Scientist: The target is the ATP synthase epsilon chain from Verrucomicrobiota: MPLSLEIITPEGVAWSGKDIDSVVMPARDGEIEILPGHIPLITMLNAGRIGIKKGADEEDLAIDKGYARCMGDVVSVLTEAAIEVENIDYAAAEDAKNEALKAIEQAKLNRNLDEIEIERLEAIARFSIAQLLAKGKK

The starting binder is this nanobody: QVQLQESGGGLVQAGGSLRLSCAASGSISSDDAMTWYRQAPGKQREWVATMIGRRIASYASSVEGRFTLSRDNAKNTVYLQMNSLKPEDTAVYYCNLQTRIRNYWGQGTQVTVSS

Co-folded model of the target and the binder:
Amino acid sequence: MPLSLEIITPEGVAWSGKDIDSVVMPARDGEIEILPGHIPLITMLNAGRIGIKKGADEEDLAIDKGYARCMGDVVSVLTEAAIEVENIDYAAAEDAKNEALKAIEQAKLNRNLDEIEIERLEAIARFSIAQLLAKGKK
Amino acid sequence: QVQLQESGGGLVQAGGSLRLSCAASGSISSDDAMTWYRQAPGKQREWVATMIGRRIASYASSVEGRFTLSRDNAKNTVYLQMNSLKPEDTAVYYCNLQTRIRNYWGQGTQVTVSS
């Protein structure tokens, strides 16, 4: 049976689909490809690219850290953030990265943000970098 | 799904002030980046200012000290207060929202500063 995939973030479902031929994911120890009939799997994911093949169509997303569960040809991805590559604006992602990194540097110099705020900025920078790499891919 | 609507543009004399609003139809997270861009005819889109969360704001050097970002979370709205306006500030101003799952643009609002 073909795969089904759902990519879920705290803000909602970022991607959902059926009749999927394969899913490529940035697992902790390297990129993995899930095909129909794959054994049950739970793995941590790094920030990076998910690739989806469905017939002649190929789709890519940038994701933040998370984990994946594969069971019975159902793949579930839970991640802090996910965006389809076609929806990435490269310049806007680059600006978001730069401003988050600047704010982190300023906060460390002036000590004007608490650790929770710094962690939010680091997450924005990390996910922005994942978007730039996925969109600019080579 | 979020829709963005800019408002508050118009014609103003040099030295005057305007306040732009960018209202979102859905909730804006503290992790979202809201950015104002501007584009004059025949020019490339120019970064103006970015707000991350409620308190973190940064500005292009050309507007620093004159423009101020603020946010009303109850209204899901980010404001750009523009003071001491100059003719070179004339442009269409766009807001952009970078969320965890989507990049959104508004349609823009015209700002014209006459000498």
């Amino acid at each position: 049976m073909p795969l089904s995939l759902e990519i879920i973030t705290p803000e909602g479902v970022a991607w959902s689909g059926k009749d999927i031929d394969s899913v490529v994911m940035p697992a902790r120890d390297g990129e993995i490809e899930i095909l129909p009939g794959h054994i049950p799997l739970i793995t941590m994911l790094n920030a990076g690219r998910i690739g989806i093949k469905k017939g002649a169509d190929e789709e890519d997303l940038a994701i933040d850290k998370g984990y994946a569960r594969c069971m019975g040809d159902v793949v579930s991805v839970l991640t802090e953030a996910a965006i389809e590559v076609e929806n990435i604006d490269y310049a806007a992602a680059e600006d978001a990265k730069n401003e988050a990194l600047k704010a982190i540097e300023q906060a460390k110099l002036n000590r004007n943000l608490d650790e929770i705020e710094i962690e939010r900025l680091e997450a924005i920078a990390r996910f922005s970098i994942a978007q730039l790499l996925a969109k600019g891919k080579k | 799904q979020v829709q963005l609507q800019e408002s508050g543009g118009g014609l103003v004399q040099a030295g005057g002030s305007l306040r732009l609003s960018c209202a979102a139809s859905g909730s804006i997270s503290s992790d979202d980046a809201m950015t104002w861009y501007r584009q004059a005819p025949g020019k490339q889109r120019e970064w103006v200012a970015t707000m991350i969360g409620r308190r973190i704001a940064s500005y292009a050097s050309s507007v620093e000290g004159r423009f101020t970002l603020s946010r009303d979370n109850a209204k899901n709205t980010v404001y750009l207060q523009m003071n001491s306006l100059k003719p070179e500030d004339t442009a269409v101003y766009y807001c952009n929202l970078q969320t965890r799952i989507r990049n959104y643009w508004g349609q823009g609002t015209q700002v014209t500063v006459s000498s």

All structures and effects on binding are computed, not measured.

Numbering straight along each chain, the first candidate carries the binder edits Thr50→His/Ile101→Gly. What happens?

Colleague: Thr50 in CDR2 rests against the target's Glu99, and Ile101 in CDR3 against its Thr9. The candidate is predicted to bind worse than the start, with no reliable placement, so both edits are dropped. Histidine may crowd its site, or glycine may loosen the loop; the effects cannot be separated.

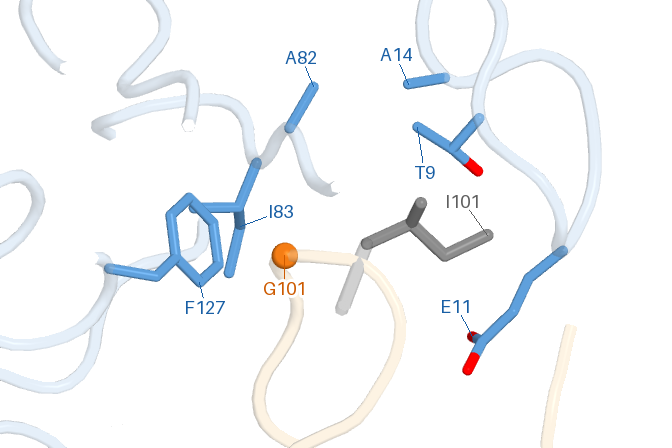
Ile101→Gly is overlaid on the earlier pose, with the old residue gray, the new one orange, and target residues including Thr9 and Glu11 blue. Only one of the repeated predictions is pictured each time, with dashes for its possible hydrogen bonds; some don't hold up in repeat predictions, and the text doesn't count them.

Scientist: What about Gly53→Thr in CDR2?

Colleague: Gly53 has no lasting contact with the target. The edit is predicted to boost binding and is kept. Threonine hydrogen-bonds to the target's Glu117 and lies against both it and Leu121, probably using space that glycine leaves empty.

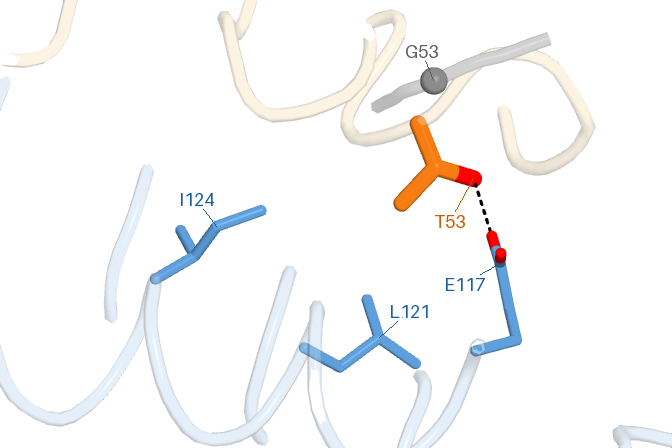
Gly53→Thr is shown with target Glu117, Leu121 and Ile124.

Scientist: With Thr53 in place, how does Arg100→Val fare?

Colleague: This CDR3 arginine lies against target Glu11 and Ala81, and its backbone hydrogen-bonds to that of Ala82. Valine is predicted to diminish binding sharply, so arginine stays. No dependable pose emerges. A short, branched side chain may be unable to replace a long, positive one beside a glutamate.

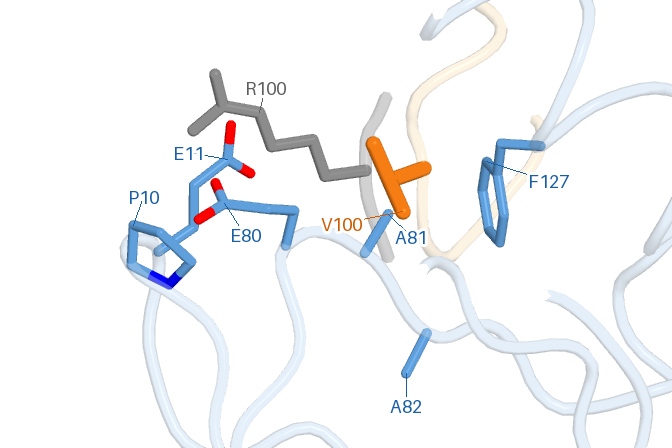
Arg100→Val is overlaid on the earlier pose near target Glu11, Ala81 and Ala82.

Scientist: And Arg55→Trp, in CDR2?

Colleague: Arg55 forms a salt bridge with the target's Glu117. This candidate is predicted to bind far worse than the best design so far and is discarded. Its placement is uncertain, but the lost charge pairing or the bulky ring could be responsible.

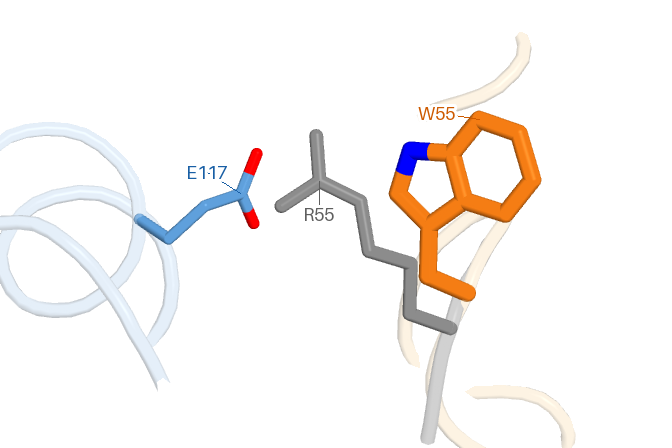
Arg55→Trp appears beside target Glu117.

Scientist: Suppose both arginines change, with Arg55→Asn/Arg100→Trp?

Colleague: That replaces the partner of target Glu117 and the residue lying along target Glu11, Ala81 and Ala82. The pair is predicted to diminish binding greatly, and both arginines remain. There is no trustworthy pose. Removing positive charge near glutamates is a plausible cause, though neither edit can be blamed individually.

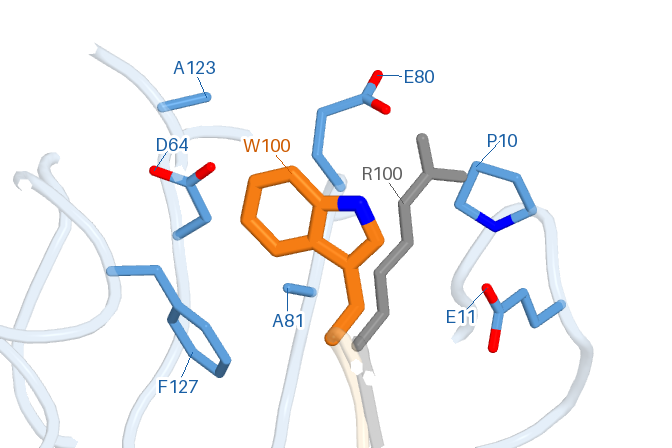
Arg100→Trp is overlaid on the earlier pose near target Glu11, Glu80 and Phe127.

Scientist: What does Ser30→Gln do in CDR1?

Colleague: Ser30 only grazes the target's Arg120. Predicted binding is essentially unchanged, so serine stays. Glutamine also just brushes Arg120, suggesting that its extra reach finds little to use at this edge.

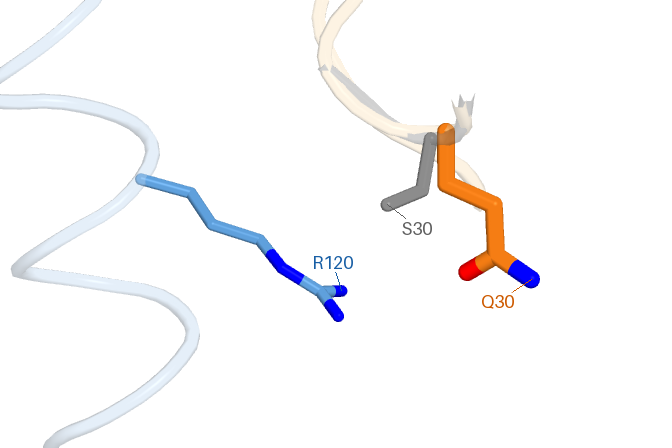
Ser30→Gln is shown with target Arg120.

Scientist: How about Asn96→Asp in CDR3?

Colleague: Asn96 makes only glancing contact with target Ala92. The candidate is predicted to bind far worse, cannot be placed reliably, and is set aside. So faint a contact does not explain the loss. Possibly a negative charge is poorly tolerated near target Asp89 and Asp95.

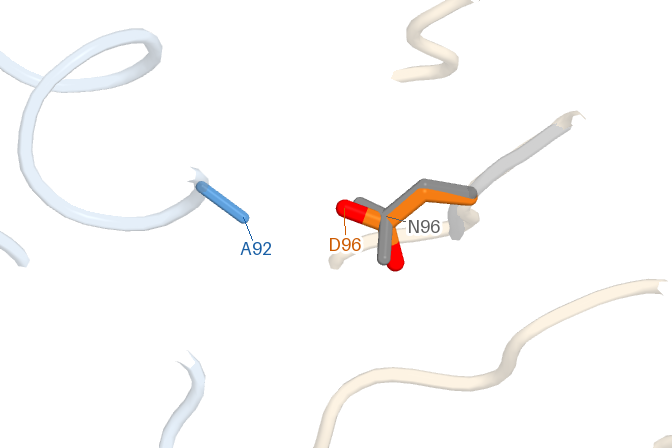
Asn96→Asp is overlaid on the earlier pose beside target Ala92.

Scientist: And Gln98→Phe, in the same loop?

Colleague: Gln98 sits against the target's Ala92 and hydrogen-bonds to its backbone. Phenylalanine is predicted to diminish binding, so glutamine is retained. The new pose is uncertain, but the ring cannot supply that hydrogen bond and may fit poorly.

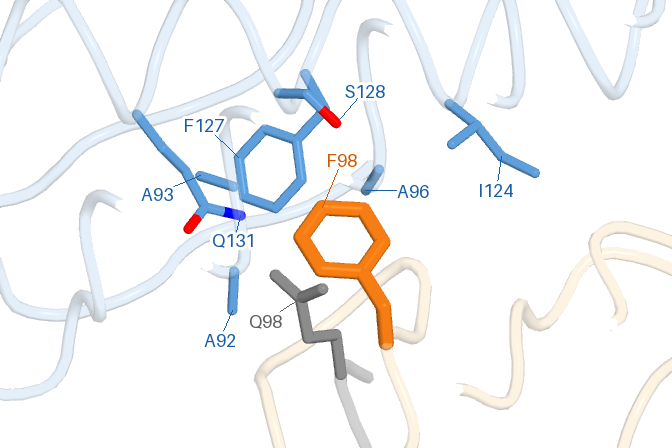
Gln98→Phe appears with target residues including Ala92, Ile124 and Phe127.

Scientist: What comes of Asn103→Tyr, also in CDR3?

Colleague: Asn103 skims target Ile83, Asn87 and Asp89. This candidate is predicted to bind better and becomes the best design so far. Tyrosine settles against target Ile83, Asp89 and Ala92 and hydrogen-bonds to Gln131. Its ring seems to cover surface that asparagine hardly reaches, while offering a polar tip. Elsewhere, binder Thr99 gains a hydrogen bond to target Glu11.

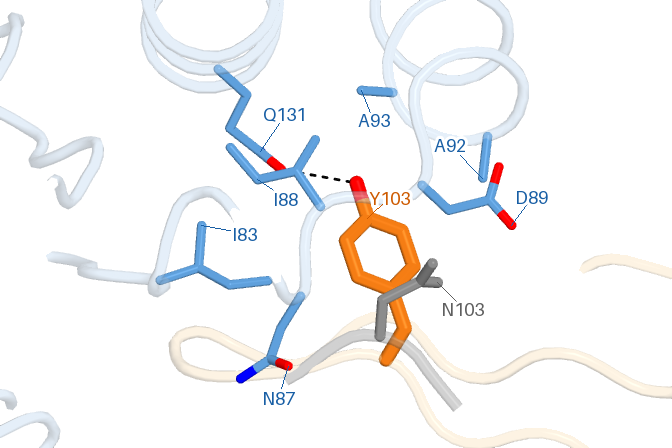
Asn103→Tyr is shown with target residues including Ile83, Asp89, Ala92 and Gln131.

Scientist: Building on that, what about Ser58→His in CDR2?

Colleague: Ser58 hydrogen-bonds to the target's Glu99. Histidine is predicted to boost binding and is carried forward. It keeps that bond, adds one to target Gln106, and leans on Lys102, Ala103 and Gln106. A polar ring probably suits this helix because it covers more surface while still hydrogen-bonding.

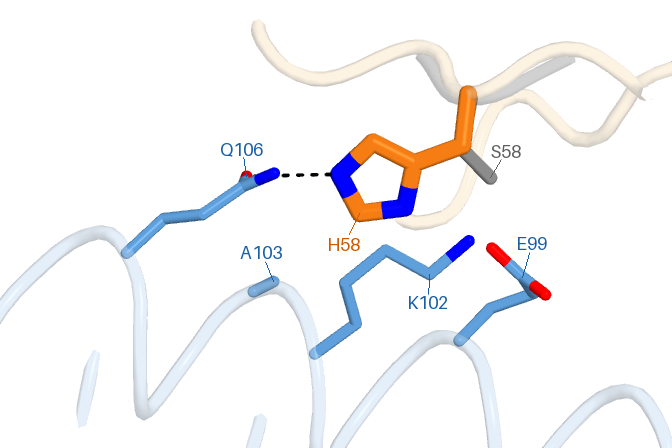
Ser58→His appears with target Glu99, Lys102, Ala103 and Gln106.

Scientist: And Ile56→Val, nearby?

Colleague: Ile56 now touches target Ala103 and Glu117. With valine the nanobody is predicted to bind worse, so isoleucine stays. Valine contacts target Leu113 instead; being one carbon smaller, it may fill the space less well.

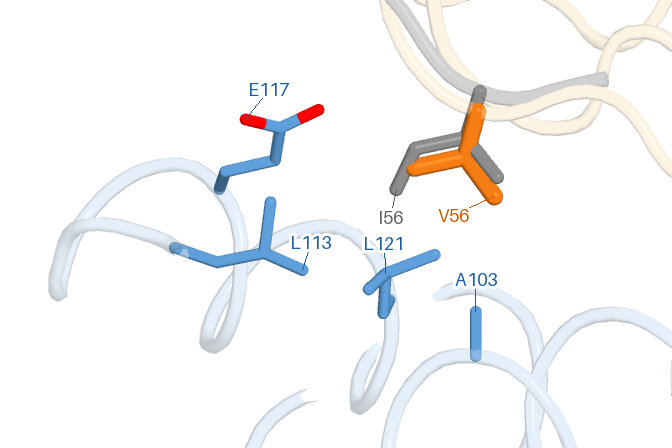
Ile56→Val is shown with target Ala103, Leu113, Glu117 and Leu121.

Scientist: Back in CDR3, what does Tyr103→Thr do?

Colleague: Tyr103 currently lies against target Ile83, Ile88, Asp89 and Ala92 and hydrogen-bonds to Gln131. The edit is predicted to diminish binding severely and is rejected. No convincing pose results. Threonine has a hydroxyl too, but like asparagine it probably lacks the reach and broad face this site favors.

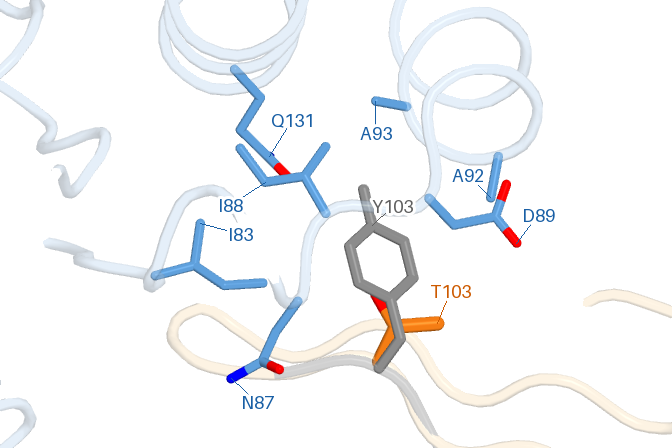
Tyr103→Thr is overlaid on the earlier pose near target Ile83, Ile88 and Gln131.

Scientist: How does Arg100→Ile compare?

Colleague: Besides its contacts with target Glu11, Ala81 and Ala82, Arg100 now forms a salt bridge with Glu80 and hydrogen-bonds to that residue's backbone. The candidate is predicted to bind far worse, with no reliable pose, and arginine stays. Isoleucine, valine and tryptophan all lack its flexible reach and positive tip, which may be their shared problem.

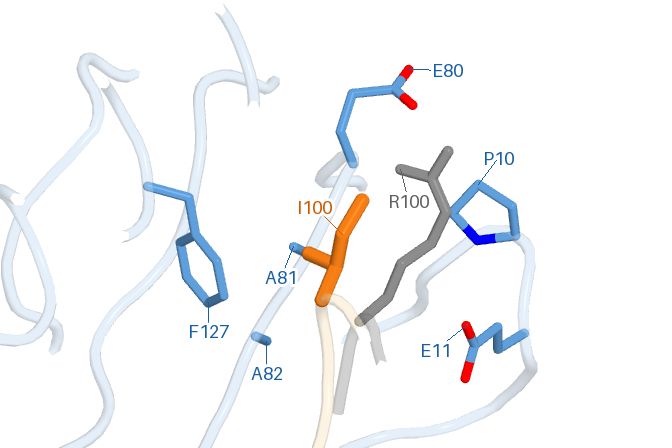
Arg100→Ile is overlaid on the earlier pose near target Glu11, Glu80 and Ala82.

Scientist: What about Ser30→Trp/Arg54→Glu, spanning CDR1 and CDR2?

Colleague: Neither old residue has a stable target contact in the best design so far. Together the edits are predicted to boost binding, and both are kept. Trp30 merely brushes target Arg120, Glu54 has no steady partner, and binder Arg100 loses its salt bridge with target Glu80. The contacts do not explain the gain, and neither edit can take the credit alone.

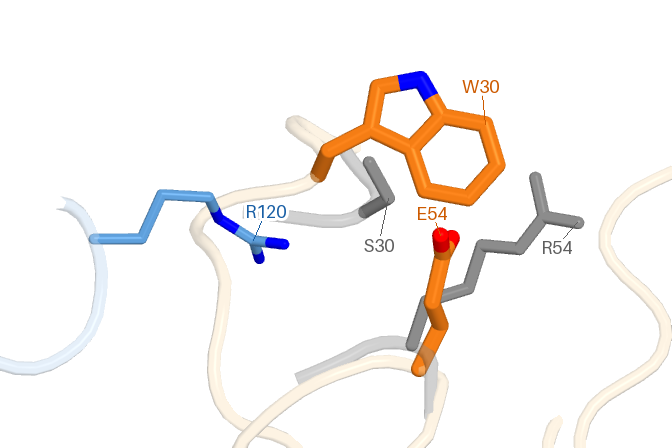
Ser30→Trp/Arg54→Glu is shown with target Arg120.

Scientist: And adding Ala33→Val/Ile101→Thr?

Colleague: Ala33 in CDR1 has no consistent contact, while Ile101 in CDR3 rests on target Thr9. This candidate is predicted to bind better, so both edits stay. Val33 reaches target Ile124, and Thr101 keeps the Thr9 contact while hydrogen-bonding to target Glu11. Binder Glu54 replaces Asp31 as the salt-bridge partner of target Arg120, and binder Arg100 regains its bridge to target Glu80. Hydrophobic packing and polar pairing may both help, but their shares are unknown.

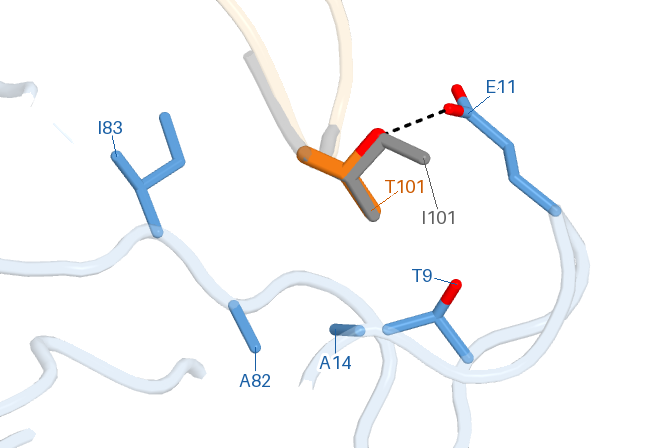
Ile101→Thr appears with target residues including Thr9, Glu11 and Ala14.

Scientist: Which design comes out best overall?

Colleague: The one carrying Ser30→Trp/Ala33→Val/Gly53→Thr/Arg54→Glu/Ser58→His/Ile101→Thr/Asn103→Tyr. It is predicted to bind far better than the start, with a confidently modelled interface. Its sequence is: QVQLQESGGGLVQAGGSLRLSCAASGSISWDDVMTWYRQAPGKQREWVATMITERIAHYASSVEGRFTLSRDNAKNTVYLQMNSLKPEDTAVYYCNLQTRTRYYWGQGTQVTVSS

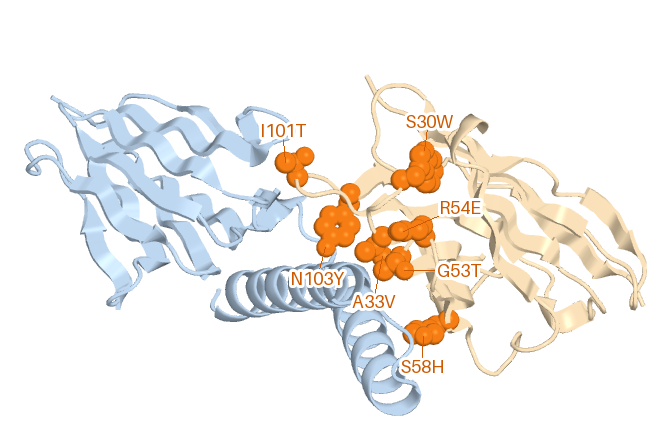
The final complex shows the target in pale blue and the binder in pale orange, with side chains that differ from the start as orange spheres.

Scientist: So what does this target want from a binder?

Colleague: In the binder's CDR3, the predictions favor a long, positive Arg100 beside target Glu11 and Glu80, a polar Gln98 at the backbone of target Ala92, and an aromatic Tyr103 reaching target Ile83 and Gln131. In CDR2 they favor a small hydrogen-bonding Thr53 at target Glu117, a hydrophobic Ile56, and the polar ring of His58 between target Glu99 and Gln106. Binder Ile52 adds hydrophobic packing, while framework Tyr37, Arg45 and Trp47 meet the acidic stretch of target Asp89, Asp95 and Glu99. Binder Trp30, Val33, Glu54 and Thr101 are supported only as members of pairs.

The predictions argue against hydrophobic replacements for the binder's Arg100, smaller side chains at 56 or 103, aspartate at 96 and phenylalanine at 98. They also favor arginine over tryptophan at 55, although its salt bridge is not among the final design's contacts.